# Side-chain replacements in an antibody Fv modelled against a bacterial PqqD family protein

The target, a bacterial PqqD family protein, had the sequence: MAERTQPNKICRPREDLGIERIEDDLLILDKRNQKVHQLNTTASVIWANIIAGQETDGIVREIVETFDISPEVASQDVTRIVDEFCALGLLENPAEHSNH

The starting antibody Fv was: VH: EVQLVESGGGLIQPGGSLRLSCAASGLTLSSYSMHWVRQAPGKGLEWVSVLLKKGNARYADSVKGRFTISRNNSKNTLYLQMNSLRAEDTAIYYCARFSSSSLDSWGQGTLVTVSS VL: DIQMTQSPSSVSASVGDRVTITCRASQGIYKLVAWYQQKPGKAPQLLIYAASNLQSGVPPRFSGSGSGTDFTLTITSLQPEDFASYYCQQELSPLRLTFGGGTKVEIK

Heavy- and light-chain residues carry the prefixes H: and L: and are numbered sequentially along each chain; unprefixed residues belong to the target. The site combined a strand and adjoining loops (Arg14 to Asp24), a largely nonpolar helical patch (Val45, Ala48, Ile51, Ala52) and an acidic helical face (Glu62, Glu65, Thr66). All structures were computed, and every verdict on binding is a prediction from those models, not a measurement. Each mutant was built from, and compared with, the best design so far, called the incumbent.

## Mutant 1

Proline was put in place of L:Arg96, which had formed a salt bridge with Glu62. The predicted binding call was a loss. Proline made no lasting contact, so the missing charge pair was a likely cause, although backbone stiffening may have contributed.

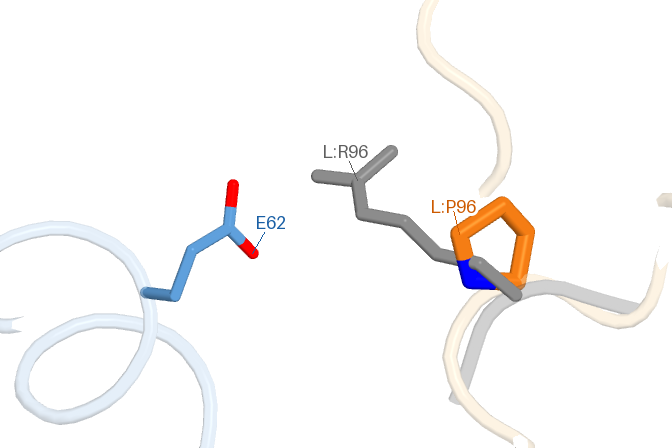
Proline in place of L:Arg96 near Glu62, with the old side chain gray, the new one orange and target residues blue. These views use one predicted model apiece and draw its polar contacts as dashes; the text counts only contacts that most of the models share.

## Mutant 2

This mutant had arginine in place of H:Leu52, tyrosine in place of H:Ser99 and asparagine in place of L:Arg96. The old residues had respectively grazed Asp24, grazed Glu23 and paired with Glu62. The bottom line was far poorer predicted binding. The complex could not be modelled with confidence, leaving no contacts to explain the result.

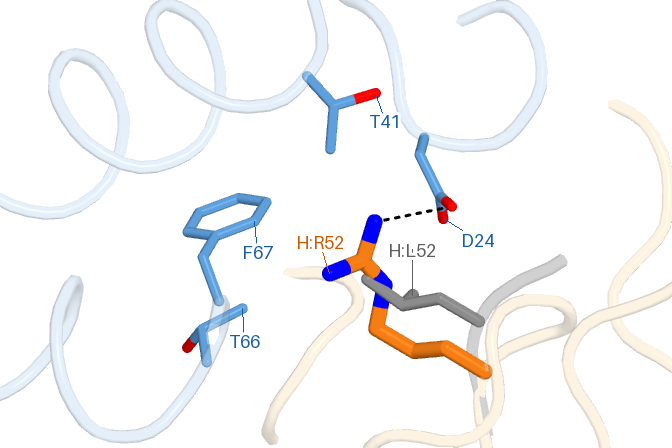
Arginine in place of H:Leu52, with Asp24, Thr41, Thr66 and Phe67.

## Mutant 3

Lysine went in place of H:Ser33, hydrogen-bonded to Asp24; proline in place of L:Gln27, against Ala52; and aspartate in place of L:Tyr30, which had bonded to the Arg14 backbone and covered Leu17, Ile19 and Ile51. Together they left predicted affinity about the same. Lysine paired with Asp24, proline touched Ile51, and aspartate reached only Gly18 and Ile19. The new salt bridge may have offset the lost aromatic packing.

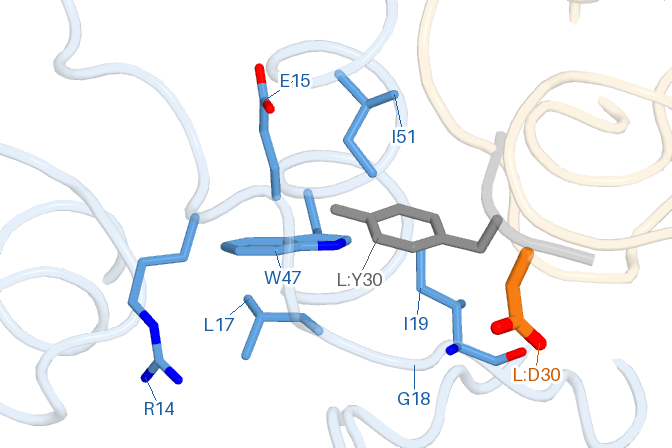
Aspartate in place of L:Tyr30, with Arg14, Leu17, Gly18, Ile19 and Ile51.

## Mutant 4

Glycine was tried in place of H:Leu52, near Asp24; histidine in place of H:Phe98, against Arg21 and Glu23; and lysine in place of L:Tyr30, on the patch around Ile19. The predicted call was a large loss. Histidine hydrogen-bonded to Arg21, but lysine gave up Arg14 and Leu17, and H:Asn56 lost its bond to the Thr66 backbone. Glycine may have loosened their shared CDR-H2 loop, though no replacement was isolated.

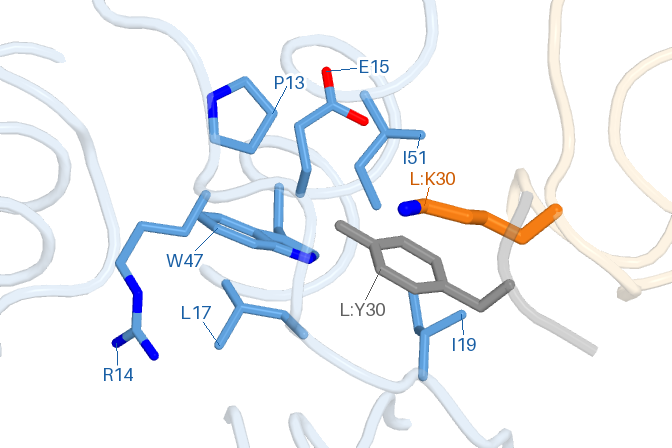
Lysine in place of L:Tyr30, with Arg14, Leu17, Ile19 and Ile51.

## Mutant 5

Aspartate went in place of H:Ser33, bonded to Asp24; leucine in place of H:Ser99, near Glu23; and lysine in place of L:Leu95, which had rested on Val45, Glu62 and Thr66. The bottom line was poorer predicted binding. Aspartate faced the like charge of Asp24, leucine made no stable contact, and lysine left the helices to pair with Asp24. Repulsion and lost packing were both plausible causes.

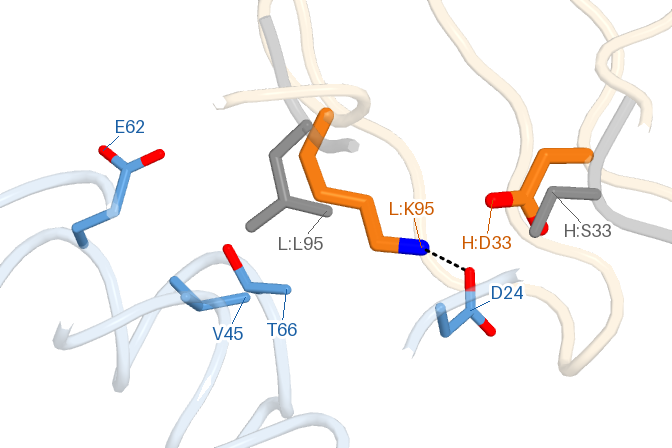
Lysine in place of L:Leu95 and aspartate in place of H:Ser33, with Asp24, Val45, Glu62 and Thr66.

## Mutant 6

Proline was put in place of H:Phe98, which had lain against Arg21 and Glu23. This replacement increased predicted affinity, and the mutant became the incumbent. Proline made no persistent contact, while L:Tyr30 gained packing on Glu15. The contacts explained little; a bulky ring may have fitted poorly among these charged residues.

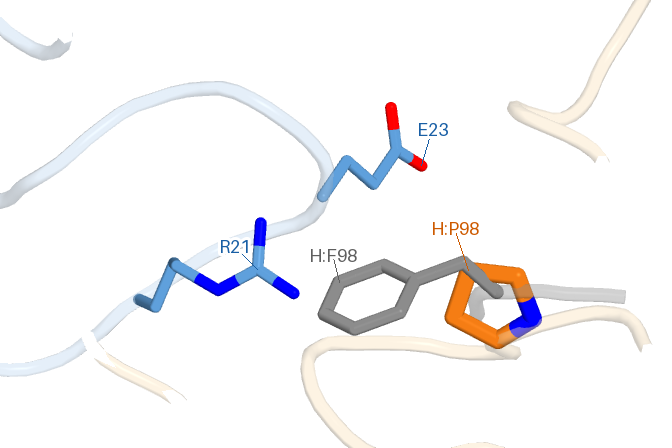
Proline in place of H:Phe98, with Arg21 and Glu23.

## Mutant 7

Leucine went in place of H:Asn56, bonded to the Thr66 backbone; asparagine in place of H:Ser101, which had engaged Arg21; and valine in place of L:Leu92, against Ala48 and Ile51. The predicted call was a loss. Valine kept that packing, but asparagine lost Arg21, and leucine, whose side chain cannot hydrogen-bond, lay on Phe67 instead. The forfeited polar contacts may have been responsible.

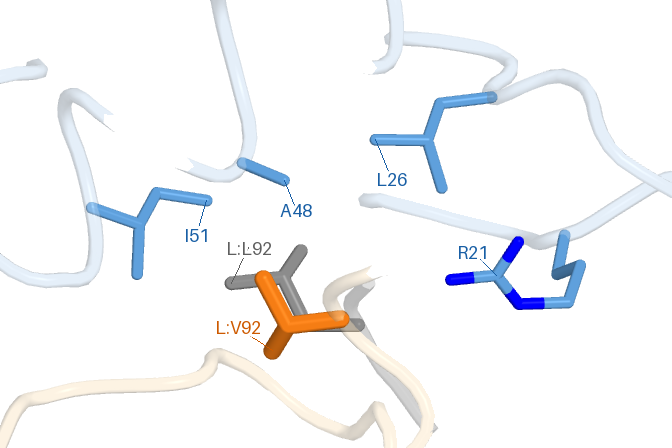
Valine in place of L:Leu92, with Arg21, Leu26, Ala48 and Ile51.

## Mutant 8

Isoleucine was tried in place of L:Leu92, the residue against Ala48 and Ile51. The bottom line was improved predicted binding, making this the incumbent. Isoleucine retained only Ile51, and L:Leu32 lost Glu20, so the contacts did not explain the gain. Its shape may have suited the nonpolar patch better.

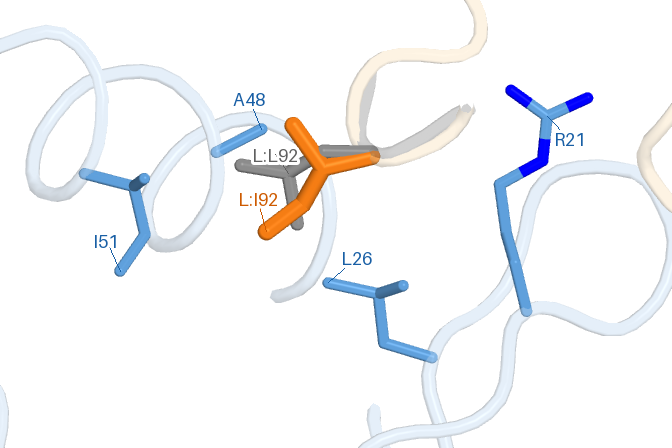
Isoleucine in place of L:Leu92, with Arg21, Leu26, Ala48 and Ile51.

## Mutant 9

Leucine went in place of H:Pro98, which had no regular partner; threonine in place of H:Ser99, near Glu23; and isoleucine in place of L:Pro94, by then against Asp24. Together they increased predicted affinity and were carried forward. Leucine brushed Glu23 and Asp24, while the other two kept their predecessors' partners. H:Ser100 exchanged its backbone bond to the Glu23 backbone for a side-chain one, and L:Ile92 reached Ala48. Removing the prolines may have let the loops settle differently.

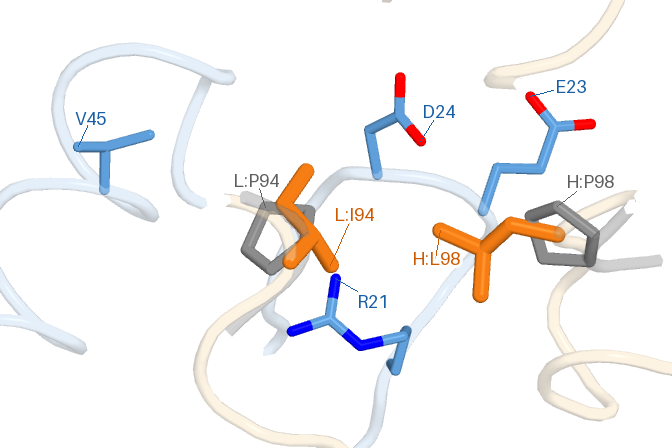
Isoleucine in place of L:Pro94 and leucine in place of H:Pro98, with Arg21, Glu23, Asp24 and Val45.

## Mutant 10

Proline was put back in place of H:Leu98, which had lightly touched Glu23 and Asp24. The predicted call was a loss. Proline again stayed clear of the target, and H:Ser100 lost its bond to Glu23. In this background leucine thus outperformed proline, perhaps by positioning CDR-H3 without the bulk of phenylalanine.

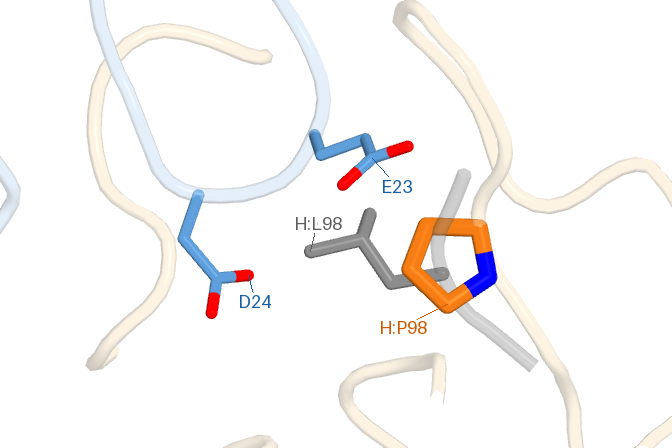
Proline in place of H:Leu98, with Glu23 and Asp24.

## Mutant 11

Asparagine went in place of L:Glu91, whose backbone had bonded to Arg21. The bottom line was essentially unaffected predicted binding, and the incumbent stayed. The bond survived, as would be expected of a main-chain contact, suggesting that the charge was dispensable.

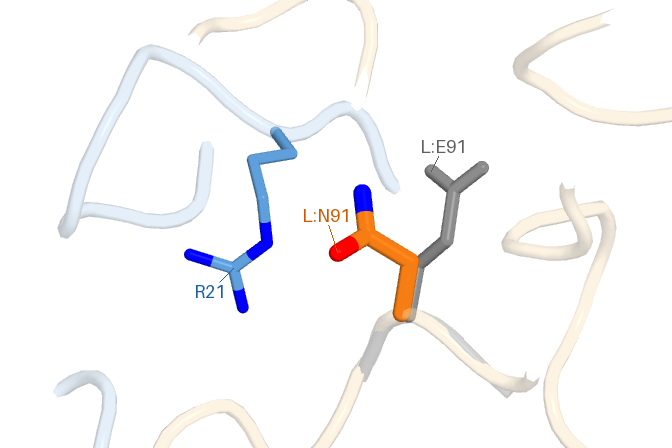
Asparagine in place of L:Glu91, with Arg21.

## Mutant 12

Lysine went in place of L:Ile29, which had grazed Ile51; tryptophan in place of L:Tyr30, spanning Arg14 to Ile19 and Ile51; and methionine in place of L:Leu95, on Val45, Glu62 and Thr66. These replacements sharply decreased predicted affinity. The binder shifted: lysine paired with Glu15, tryptophan moved onto Leu26, Ala48 and Ile51, and methionine onto Arg21 and Asp24. The new contacts apparently could not compensate for those abandoned.

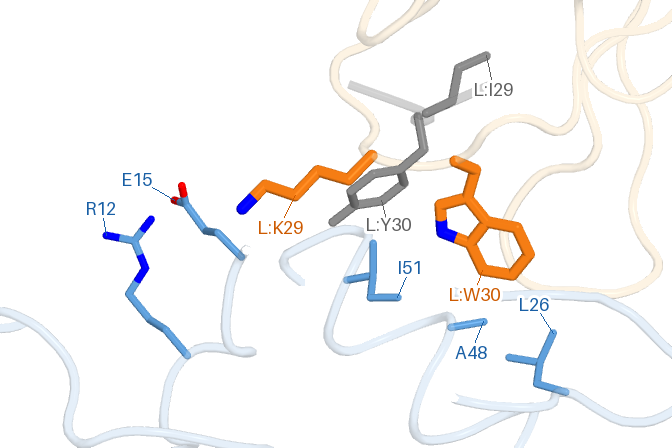
Tryptophan in place of L:Tyr30 and lysine in place of L:Ile29, with Glu15, Leu26, Ala48 and Ile51 and the old binder laid onto the new pose.

## Mutant 13

Threonine was tried in place of H:Leu52, near Asp24 and Thr66; asparagine in place of H:Arg58, which had paired with Glu62 and Glu65 and bonded to Thr66; and isoleucine in place of H:Leu98, near Glu23 and Asp24. The predicted call was a loss. Threonine still skimmed Asp24, isoleucine met Arg21, and asparagine only hydrogen-bonded to Glu62. Removing a positive charge from the acidic helix was a likely, though unisolated, cause.

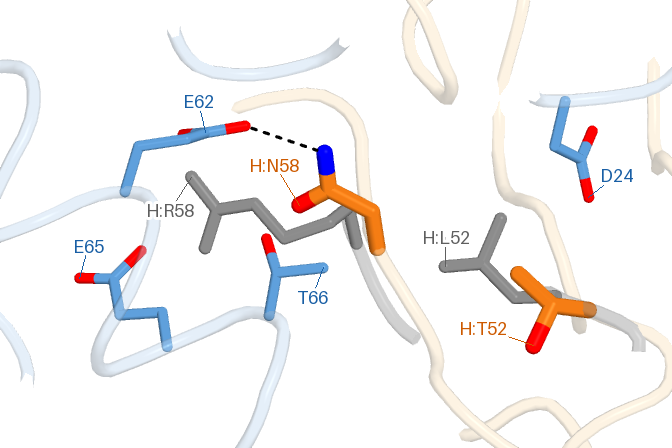
Asparagine in place of H:Arg58 and threonine in place of H:Leu52, with Asp24, Glu62, Glu65 and Thr66.

## Mutant 14

Glycine went in place of H:Leu52, near Asp24 and Thr66; serine in place of H:Thr99, near Glu23; and phenylalanine in place of L:Leu32, against Ile19. The bottom line was much poorer predicted binding. Phenylalanine added Arg21, but glycine and serine lost touch with the target, as did H:Lys64 with Glu65 and H:Ser100 with Glu23. Glycine had also featured in mutant 4, hinting that H:Leu52 supported its loop.

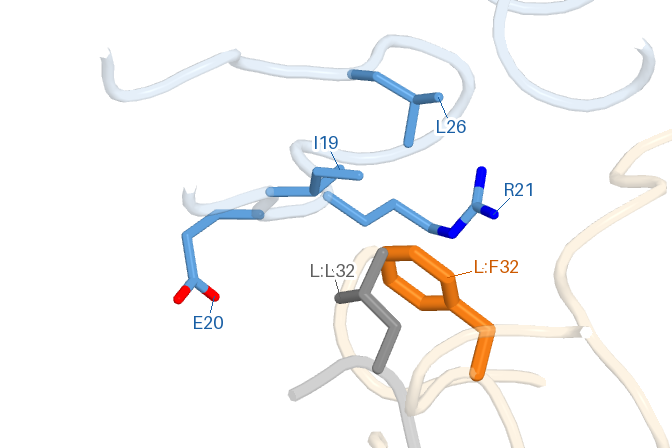
Phenylalanine in place of L:Leu32, with Ile19, Glu20, Arg21 and Leu26.

## Mutant 15

Phenylalanine was put in place of L:Tyr30, which had bonded to the Arg14 backbone and covered Glu15, Leu17, Ile19 and Ile51. The replacement did not appreciably alter predicted affinity and was not retained. The ring lost Arg14 and Glu15 but kept its nonpolar partners, so the hydroxyl seemed to add little.

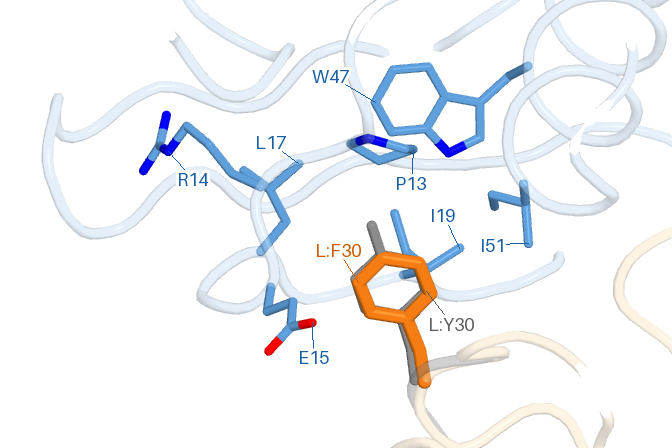
Phenylalanine in place of L:Tyr30, with Arg14, Glu15, Leu17, Ile19 and Ile51.

## Mutant 16

Leucine went in place of H:Ser33, bonded to Asp24, and phenylalanine in place of both L:Tyr30, around Ile19, and L:Leu95, on Val45, Glu62 and Thr66. The predicted call was a loss. H:Leu33 merely brushed Asp24, L:Phe95 traded Glu62 for Thr41, and H:Lys53 switched from Glu23 to Asp24. L:Phe30 packed as it had alone, when it was neutral, which implicated one or both of the other replacements.

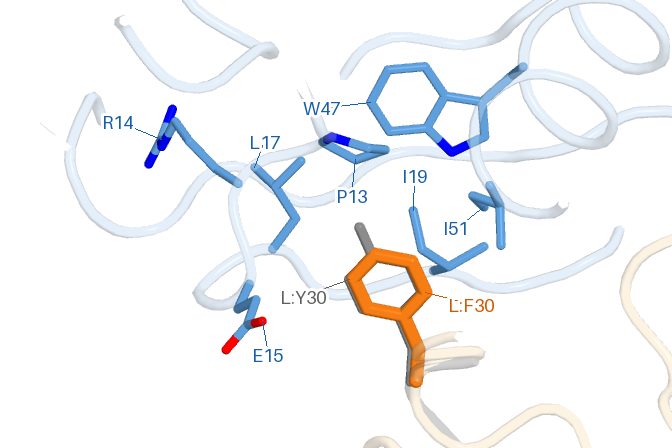
Phenylalanine in place of L:Tyr30, with Arg14, Leu17, Ile19 and Ile51.

## What the predictions favored

Mutant 9 was the best design, with a confidently modelled interface and far better predicted binding than the start. It differed by H:Leu98, H:Thr99, L:Ile92 and L:Ile94.

Its sequence was: VH: EVQLVESGGGLIQPGGSLRLSCAASGLTLSSYSMHWVRQAPGKGLEWVSVLLKKGNARYADSVKGRFTISRNNSKNTLYLQMNSLRAEDTAIYYCARLTSSSLDSWGQGTLVTVSS VL: DIQMTQSPSSVSASVGDRVTITCRASQGIYKLVAWYQQKPGKAPQLLIYAASNLQSGVPPRFSGSGSGTDFTLTITSLQPEDFASYYCQQEISILRLTFGGGTKVEIK

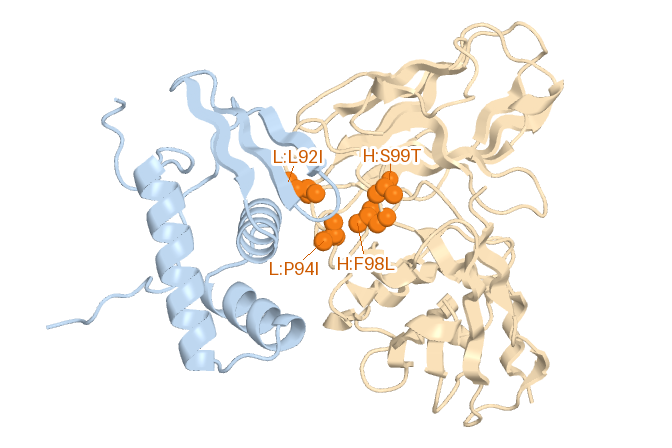
The final complex, with the target pale blue, the binder pale orange and side chains differing from the start as orange spheres.

The predictions favored positive side chains facing the acidic residues: H:Arg58 and H:Lys64 at the Glu62 and Glu65 helix, and H:Lys53 at Glu23. L:Arg96 was worth keeping, although its salt bridge was not evident in the final model. Small hydrogen-bonding residues suited H:33, H:56 and H:100, opposite Asp24, Thr66 and Glu23. Nonpolar packing came from isoleucine at L:92 against Ala48 and Ile51, leucine at L:95 against Val45, and tyrosine or phenylalanine at L:30 over Leu17, Ile19 and Ile51. At H:98, leucine beat proline, which had earlier beaten phenylalanine.

The clearest replacement to avoid was proline at L:96. Glycine at H:52, an acid beside Asp24, a neutral residue at H:58, tryptophan at L:30 and any tested departure from L:Leu95 also looked unfavorable, but these were seen only in combination with other replacements.